Antibody Fv substitutions against ribosomal protein uL14

A helix-borne arginine stands out in an otherwise loop-rich site on the target, large ribosomal subunit protein uL14. The binder is an antibody Fv. Every complex here is modeled, and every outcome is predicted from those models rather than measured.

Target sequence: MSKRGRGGASGAKFRISLGLPVGAVMNCADNTGAKNLFVIAVSGIKGRLNRLPSAGVGDMFVASVKKGKPELRKKVLQAVVVRQRKQYRRIDGSSIYFEDNAGVIVNNKGEMKGSAITGPVTKECADLWPRIASNAGSIA

Starting Fv, numbered sequentially along each chain: VH: QVQLVQSGAEVKKPGASVKVSCKASGYTFTSFRIHWVRQAPGQGLEWMGFIQPGDGVTKYNEKFKGKATMTSDTSASTAYMELSSLRSDDTAVYYCARNRQDSKAMAYWGQGTTVTVSS VL: DIVMTQSPSTLSASVGDRVTITCKASQSVSSYLAWYQQKPGKAPKLLISDATKLQSGVPSRFSGSGSGTEFTLTISSLQPDDFATYFCQQQYDRPYTFGQGTKLEIK

Backbone model:
């Protein structure tokens, strides 16, 4: 498949430097009661041939919660990266980074489980995920 | 038990300002938006905007920009809405409300604060 | 702004009747629609979230249906406690607009 599968995402994603490999832990920016998200797998149609999967802003990934509400811990969930610390280049040629790595929990249609997002949502994530964008307080 | 308790009724003259408070309890104040909703006498409900206490972000219905200013004090678990340059058509009941965790539906409401503007 | 239009504006009914209130959106709001009940002098009370999800503590005679642009609140057997004003609200895009309300009166 020539496009990355993102469960509900539309359009092609501009390539960026990926900051969150399998095994990384990031903040949970939504209000579901999860405090962090652990990357189990990066959502895609192609398995590893020569690379360990990594996620960046706007990528959907399979997650677990290591800190937070008991009912969310030990569950396998889907999430989308909304911020990353690793600097990346934008389509307009500028470069940007954020103060943390953060994700939000979604269903397979890209609809959020939570009702609020703390902190900014990257423009790249907002462009790919309309339901996350509509739930963002700010987009950067 | 999530509770939102608002400040008492206010009577103001045109041109004055009023600051309505909404004290939250029973949950993590910084995890949820506080919405403000207006209801003029005998009228329906109007969404005015929200504040996110966790990062201070506000979003206003364009209709109320310049009229309303939403703030919060996280140490007091209290949201505020200030109405400036009051006019008689600002007479209304003002509610604060909080979403459910898993939707934007407003499950928790303050009791309302009546603001009356009369000369 | 997404305009929410309720019909009817006023509904007269008797205890035991099945009543239906309709809410139409000027554009699709998917399933992001809530229903509220309001009695005079009281804050609104959430009945239905996400078009169909009954709020805890709300009697099962209340139900919601619809998606996209047209939504319905149904009370299967009207009780005396149900005489109130009902509002829909879309939560798809800001501003999160309400319908104009439907007053349900005793016949």
């Amino acid at each position: 498949m020539s496009k990355r599968g993102r469960g509900g995402a539309s359009g092609a994603k501009f390539r960026i430097s990926l900051g969150l490999p399998v095994g990384a832990v990031m903040n949970c920016a939504d209000n579901t009661g999860a405090k962090n998200l652990f990357v189990i797998a990066v959502s895609g149609i192609k398995g590893r041939l020569n690379r360990l999967p990594s996620a960046g802003v706007g990528d959907m990934f399979v997650a677990s919660v290591k800190k937070g509400k008991p009912e969310l811990r030990k569950k396998v969930l889907q999430a989308v990266v909304v911020r990353q610390r690793k600097q990346y280049r934008r389509i307009d040629g500028s470069s940007i980074y954020f103060e943390d790595n953060a994700g939000v929990i979604v269903n397979n249609k890209g609809e959020m489980k939570g009702s609020a997002i703390t902190g900014p949502v990257t423009k790249e994530c907002a462009d790919l995920w309309p339901r996350i964008a509509s739930n963002a307080g700010s987009i950067a | 038990q999530v509770q939102l308790v608002q400040s008492g009724a206010e009577v103001k003259k045109p041109g004055a300002s009023v600051k309505v408070s909404c004290k939250a309890s029973g949950y993590t104040f910084t995890s949820f938006r506080i919405h403000w909703v207006r209801q003029a006498p005998g009228q329906g409900l109007e969404w005015m905007g929200f504040i996110q206490p966790g990062d201070g972000v506000t979003k206003y219905n364009e209709k109320f920009k310049g009229k309303a200013t939403m703030t919060s004090d996280t140490s007091a678990s209290t949201a505020y809405m200030e109405l400036s340059s009051l006019r008689s058509d600002d007479t209304a009941v003002y509610y604060c409300a909080r979403n459910r965790q898993d939707s934007k539906a407003m499950a928790y409401w303050g009791q309302g604060t009546t603001v009356t503007v009369s000369s | 702004d997404i305009v929410m239009t309720q019909s009817p504006s006023t509904l007269s009914a008797s205890v035991g009747d099945r009543v239906t209130i309709t809410c139409k959106a000027s554009q699709s709001v998917s399933s992001y629609l809530a229903w509220y009940q309001q009695k005079p002098g009281k804050a609104p009370k959430l009945l239905i979230s996400d078009a169909t999800k009954l709020q805890s503590g709300v009697p099962s005679r209340f139900s919601g249906s619809g998606s996209g642009t047209e939504f319905t609140l149904t009370i299967s057997s009207l009780q005396p406690d149900d005489f109130a004003t009902y509002f829909c609200q879309q939560q798809y895009d800001r501003p999160y607009t309400f319908g104009q309300g439907t007053k349900l009166e005793i016949k």

Trial 1 makes heavy-chain p.Asp55Thr in CDR-H2, where the aspartate hydrogen-bonds to the backbone of target Gly119. Applied to the starting design, it is predicted to strongly disfavor binding and is dropped. The variant cannot be placed reliably, so blaming the missing carboxylate is only an inference.

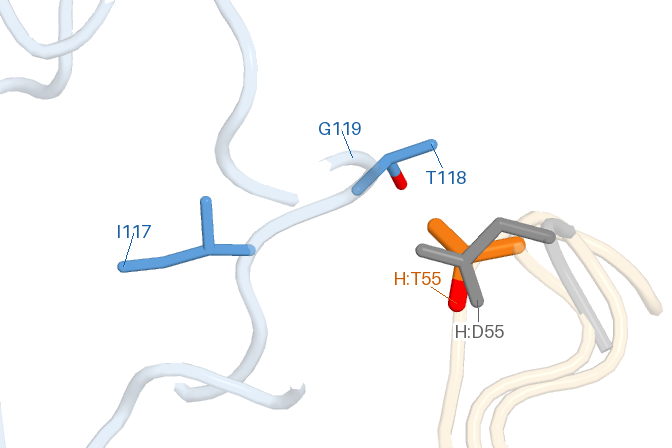
Heavy-chain p.Asp55Thr laid onto the earlier pose, with the old side chain gray, the new one orange and target Ile117, Thr118 and Gly119 blue. Here and below, any dashes link polar atoms that lie close in one sampled model; the text follows the consensus of the predictions, so the two can differ.

Trial 2 makes heavy-chain p.Ser31Asp in CDR-H1, where the serine's backbone bonds to target Asn31. The predicted result is a gain in binding, and this becomes the running best. The backbone bond persists, light-chain Tyr92 adds one to target Ser134, and heavy-chain Phe32 eases off Asn31. An acid may suit this basic target, though no salt bridge appears.

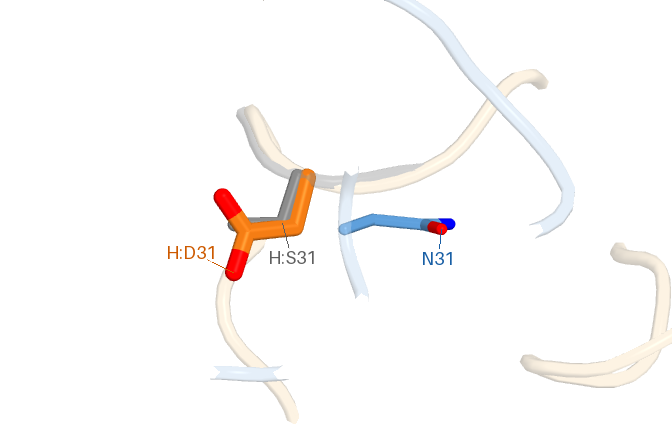
Heavy-chain p.Ser31Asp beside target Asn31.

Trial 3 makes light-chain p.Asp93Tyr in CDR-L3, where the aspartate forms a salt bridge with target Arg131 and a hydrogen bond with Ser134. The computed effect is very unfavorable, so Asp93 stays. Tyrosine finds no lasting contact, and neighboring light-chain Tyr92 and Arg94 lose bonds to the same helix. The charge pair probably anchors this loop.

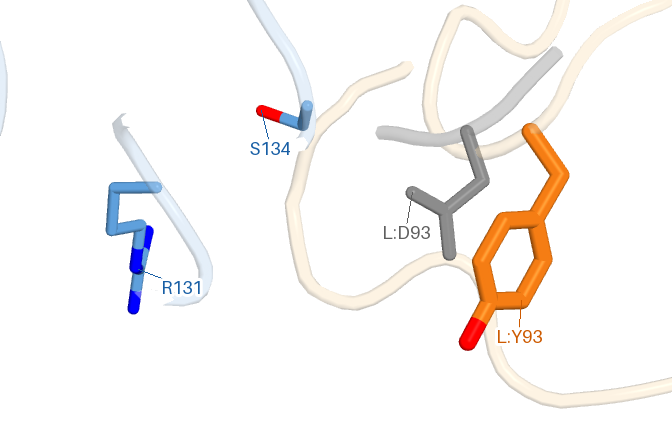
Light-chain p.Asp93Tyr with target Arg131 and Ser134.

Trial 4 makes heavy-chain p.Arg100Leu in CDR-H3, where the arginine bonds through its backbone to target Ser115. The prediction is that this strengthens binding, and leucine is carried forward. The contacts are unchanged and do not explain the gain, though shedding a positive charge near a basic protein may help.

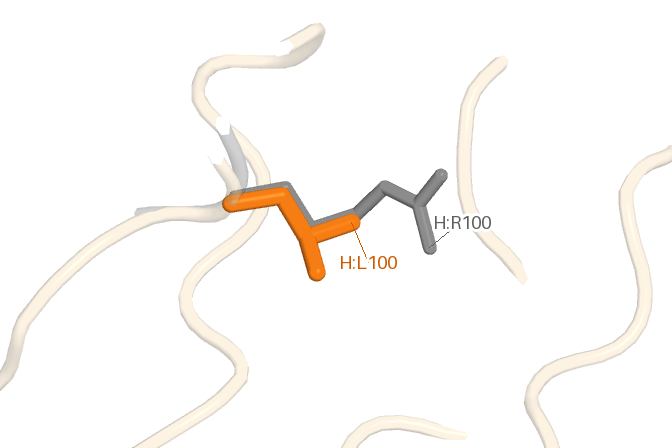
Heavy-chain p.Arg100Leu, with no target residue near enough to draw.

Trial 5 makes heavy-chain p.Asp55Ser, replacing the aspartate bonded to the backbone of target Gly119. Swapped into the running best, it severely impairs modeled binding and is dropped. Serine holds no stable contact, and light-chain Asp93 loses its bond to target Ser134. Taken with threonine, this suggests that a short hydroxyl side chain cannot replace the carboxylate as an acceptor for the backbone NH.

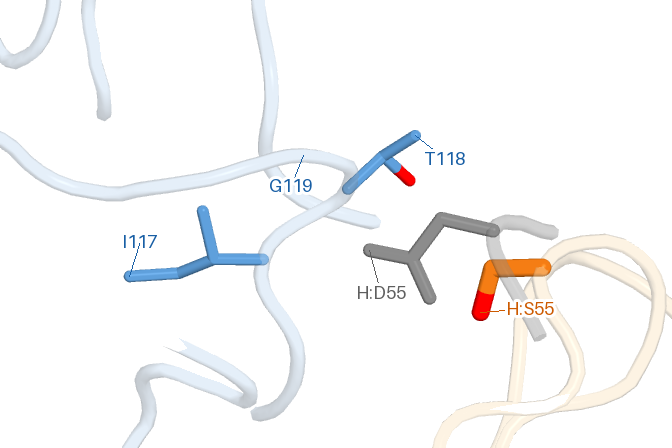
Heavy-chain p.Asp55Ser with target Ile117, Thr118 and Gly119.

Trial 6 makes heavy-chain p.Arg33Leu in CDR-H1, where the arginine rests on target Ala116 and bonds to the backbone and side chain of Asn135. Applied to the running best, it is predicted to disfavor binding, so Arg33 stays. Leucine only grazes Ala116, while heavy-chain Lys104 and light-chain Asp93 lose contacts with the target helix. Arginine's reach and hydrogen-bond donors are probably what is missed.

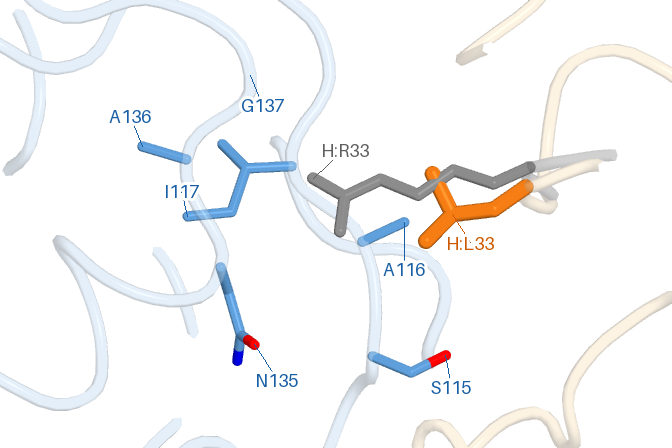
Heavy-chain p.Arg33Leu with target Ser115 to Ile117 and Asn135 to Gly137.

Trial 7 makes light-chain p.Tyr32Leu in CDR-L1, where the tyrosine bonds to target Glu111 and lies against Arg131. The computed result is a loss relative to the running best, and leucine is dropped. It scarcely reaches Arg131 and cannot bond to Glu111, and bonds elsewhere to target Ser134 and Asn135 disappear. The ring, the hydroxyl or both could matter.

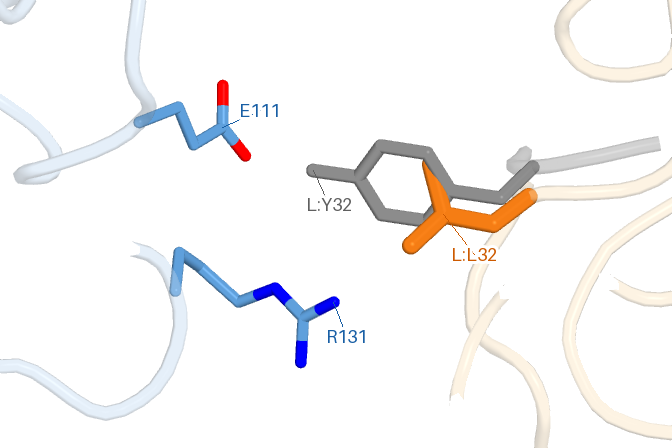
Light-chain p.Tyr32Leu with target Glu111 and Arg131.

Trial 8 makes light-chain p.Tyr92Trp in CDR-L3, where the ring leans on target Arg131 and the backbone bonds to Arg131 and Ser134. The predicted effect is about neutral, and Tyr92 stays. Tryptophan keeps all these contacts, which suggests that either ring gives the arginine an adequate surface.

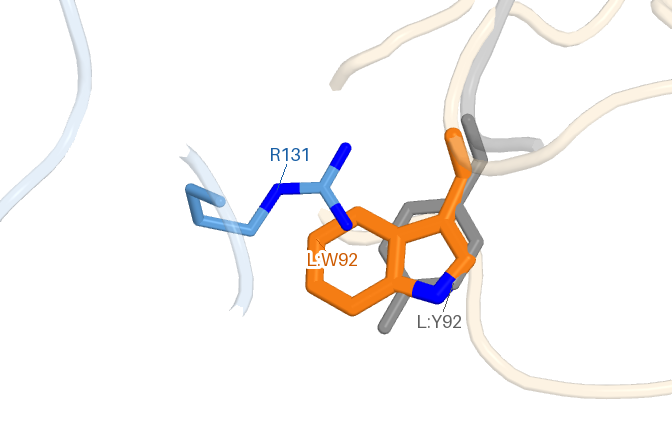
Light-chain p.Tyr92Trp beside target Arg131.

Trial 9 makes heavy-chain p.Leu100Tyr, where the leucine's backbone bonds to target Ser115. The expectation is that this weakens binding, so Leu100 stays. The bond survives and heavy-chain Gln101 gains one to the backbone of target Thr32, leaving the loss unexplained by contacts. Leucine may fit within the loop better than the larger tyrosine or arginine.

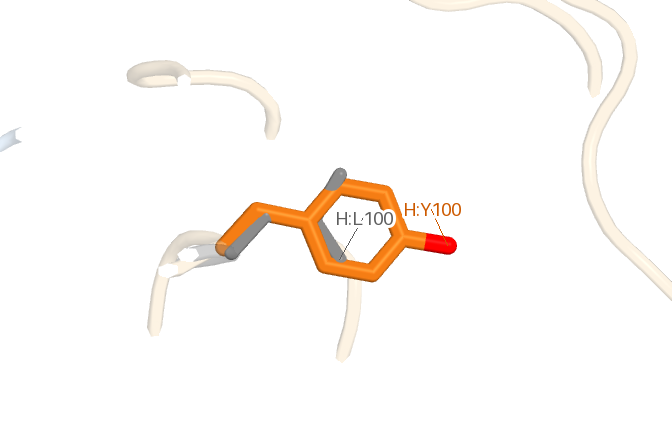
Heavy-chain p.Leu100Tyr, with no target residue near enough to draw.

Trial 10 makes heavy-chain p.Phe32Asp in CDR-H1, where the ring brushes target Asn31 and Ser115. Swapped into the running best, it impairs predicted binding and is dropped. Aspartate bonds to Asn31, but heavy-chain Asp31 loses its backbone bond there, and heavy-chain Arg33 loses its bond to the target Asn135 side chain. The ring may serve mainly to position its neighbors.

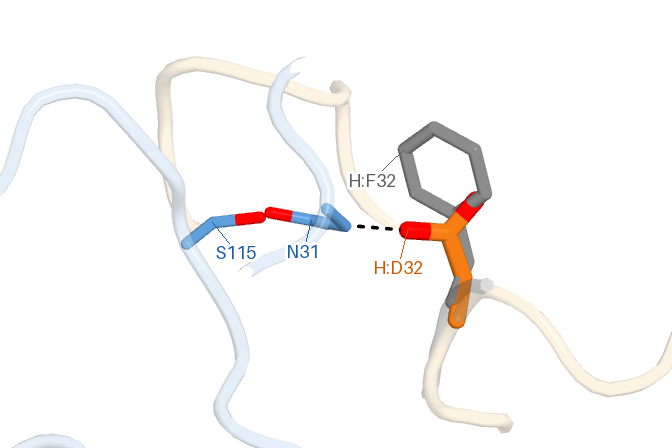
Heavy-chain p.Phe32Asp with target Asn31 and Ser115.

Trial 11 makes heavy-chain p.Gln52Met in CDR-H2, where the glutamine bonds to the backbone of target Ile117. Applied to the running best, it strongly disfavors modeled binding, so Gln52 stays. Methionine settles against target Ala116, while heavy-chain Arg33 loses that contact and its bond to the Asn135 side chain. Light-chain Tyr92 also releases target Ser134. Methionine lacks the amide and may displace the arginine as well.

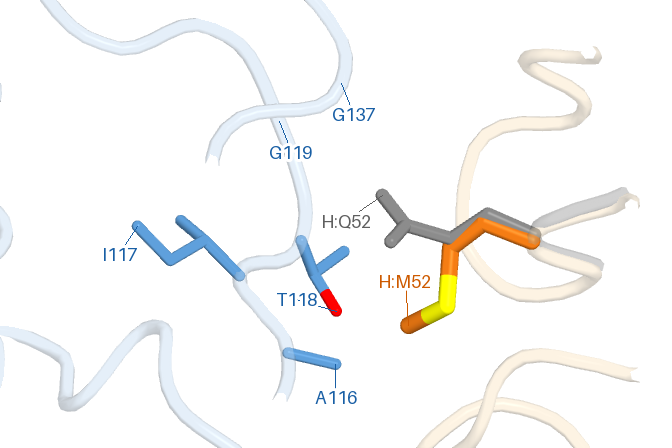
Heavy-chain p.Gln52Met with target Ala116 to Gly119 and Gly137.

Trial 12 makes light-chain p.Tyr32Phe, removing the hydroxyl from the tyrosine that contacts target Glu111 and Arg131. Predicted binding falls below that of the running best, and Tyr32 stays. The ring still meets Arg131, but the Glu111 bond goes, as do the same bonds to target Ser134 and Asn135 that were lost with leucine. Both variants point to the hydroxyl as important.

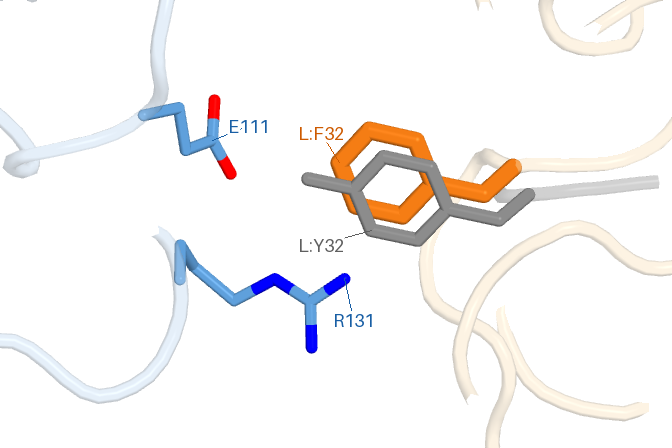
Light-chain p.Tyr32Phe with target Glu111 and Arg131.

Trial 13 makes heavy-chain p.Gln101Lys in CDR-H3, where the glutamine lies against target Thr32 and bonds through its backbone to Ser115. The computed effect is unfavorable, and lysine is dropped. It keeps those contacts and bonds to the Thr32 backbone, but sits close to target Lys69, while heavy-chain Arg33 loses a bond to Asn135. Repulsion between the lysines probably outweighs the added bond.

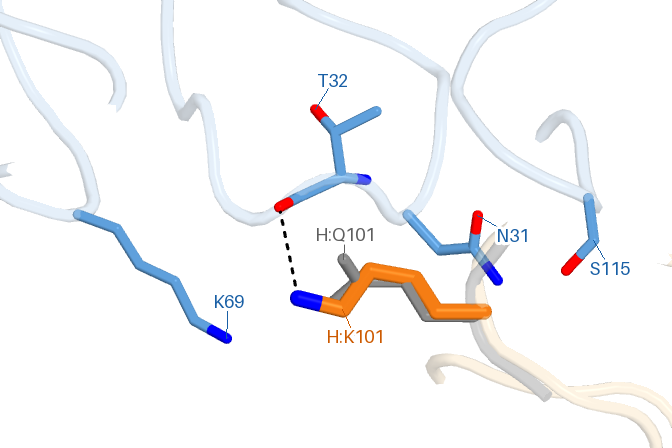
Heavy-chain p.Gln101Lys with target Asn31, Thr32, Lys69 and Ser115.

Trial 14 makes heavy-chain p.Asp102Phe in CDR-H3, where the aspartate only skims target Lys113 and Ser115. The prediction is that this strengthens binding, and it joins the running best. Phenylalanine lies against target Thr32 and Lys113, and heavy-chain Gln101 trades its packing against Thr32 for a bond to that residue's backbone. Covering the threonine methyl and lysine methylenes may more than repay the bonds lost from heavy-chain Asn99 and Lys104 to target Ser115 and Asn135, respectively.

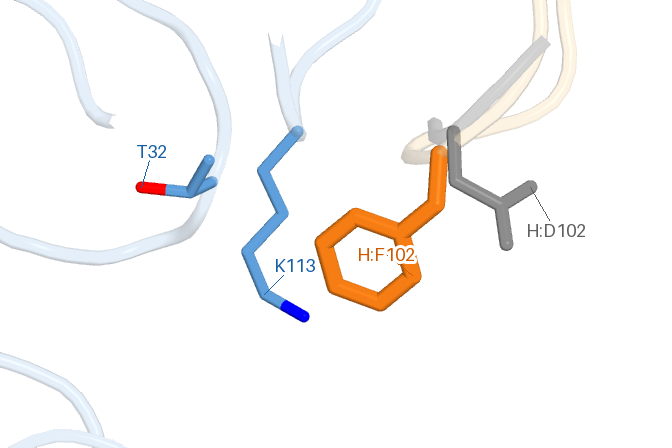
Heavy-chain p.Asp102Phe with target Thr32 and Lys113.

Trial 15 makes heavy-chain p.Gln101Asp, where the glutamine now bonds to target Lys69, Ser115 and the backbones of Asn31 and Thr32. Swapped into the running best, it impairs modeled binding and is dropped. Aspartate makes only glancing contact with Lys69 and Ser115, and heavy-chain Leu100 loses its Ser115 bond. Although its charge complements Lys69, it seems too short, and its side chain cannot donate to backbone carbonyls.

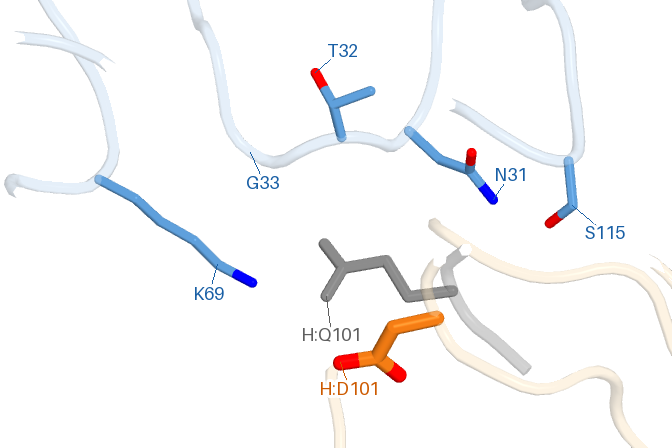
Heavy-chain p.Gln101Asp with target Asn31 to Gly33, Lys69 and Ser115.

The overall best carries heavy-chain p.Ser31Asp/p.Arg100Leu/p.Asp102Phe with the light chain unchanged. It is predicted to bind far better than the start, with a confidently modeled interface.

Final sequence: VH: QVQLVQSGAEVKKPGASVKVSCKASGYTFTDFRIHWVRQAPGQGLEWMGFIQPGDGVTKYNEKFKGKATMTSDTSASTAYMELSSLRSDDTAVYYCARNLQFSKAMAYWGQGTTVTVSS VL: DIVMTQSPSTLSASVGDRVTITCKASQSVSSYLAWYQQKPGKAPKLLISDATKLQSGVPSRFSGSGSGTEFTLTISSLQPDDFATYFCQQQYDRPYTFGQGTKLEIK

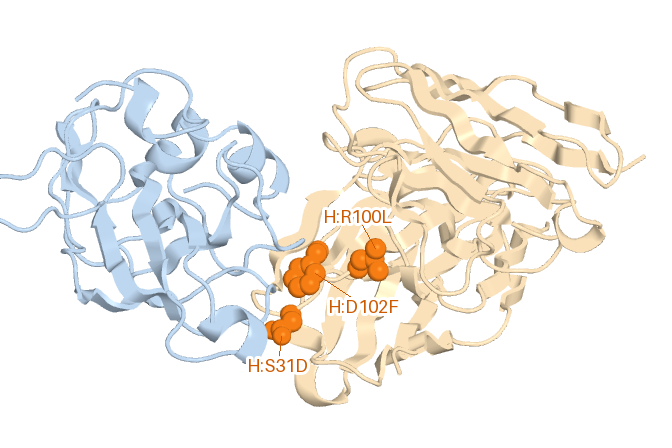
The final complex, with the target pale blue, the binder pale orange and side chains that differ from the start as orange spheres.

The predictions favor a binder that meets this target's exposed backbone with polar side chains of suitable reach: heavy-chain Asp55 at Gly119, Gln52 at Ile117, Arg33 at Asn135, and Gln101 at Asn31 and Thr32. Around target Arg131, they favor light-chain Asp93 for the salt bridge, tyrosine or tryptophan at light-chain 92, and light-chain Tyr32 with its hydroxyl on target Glu111. In the heavy chain, they also prefer aspartate at 31, phenylalanine at 32, leucine at 100, and phenylalanine at 102 against target Thr32 and Lys113.

The predictions weigh most heavily against giving up heavy-chain Asp55, heavy-chain Gln52 or light-chain Asp93. They also discourage replacing hydrogen-bonded side chains with nonpolar ones, putting tyrosine at heavy-chain 100, and placing either lysine or a short acid at heavy-chain 101 beside target Lys69.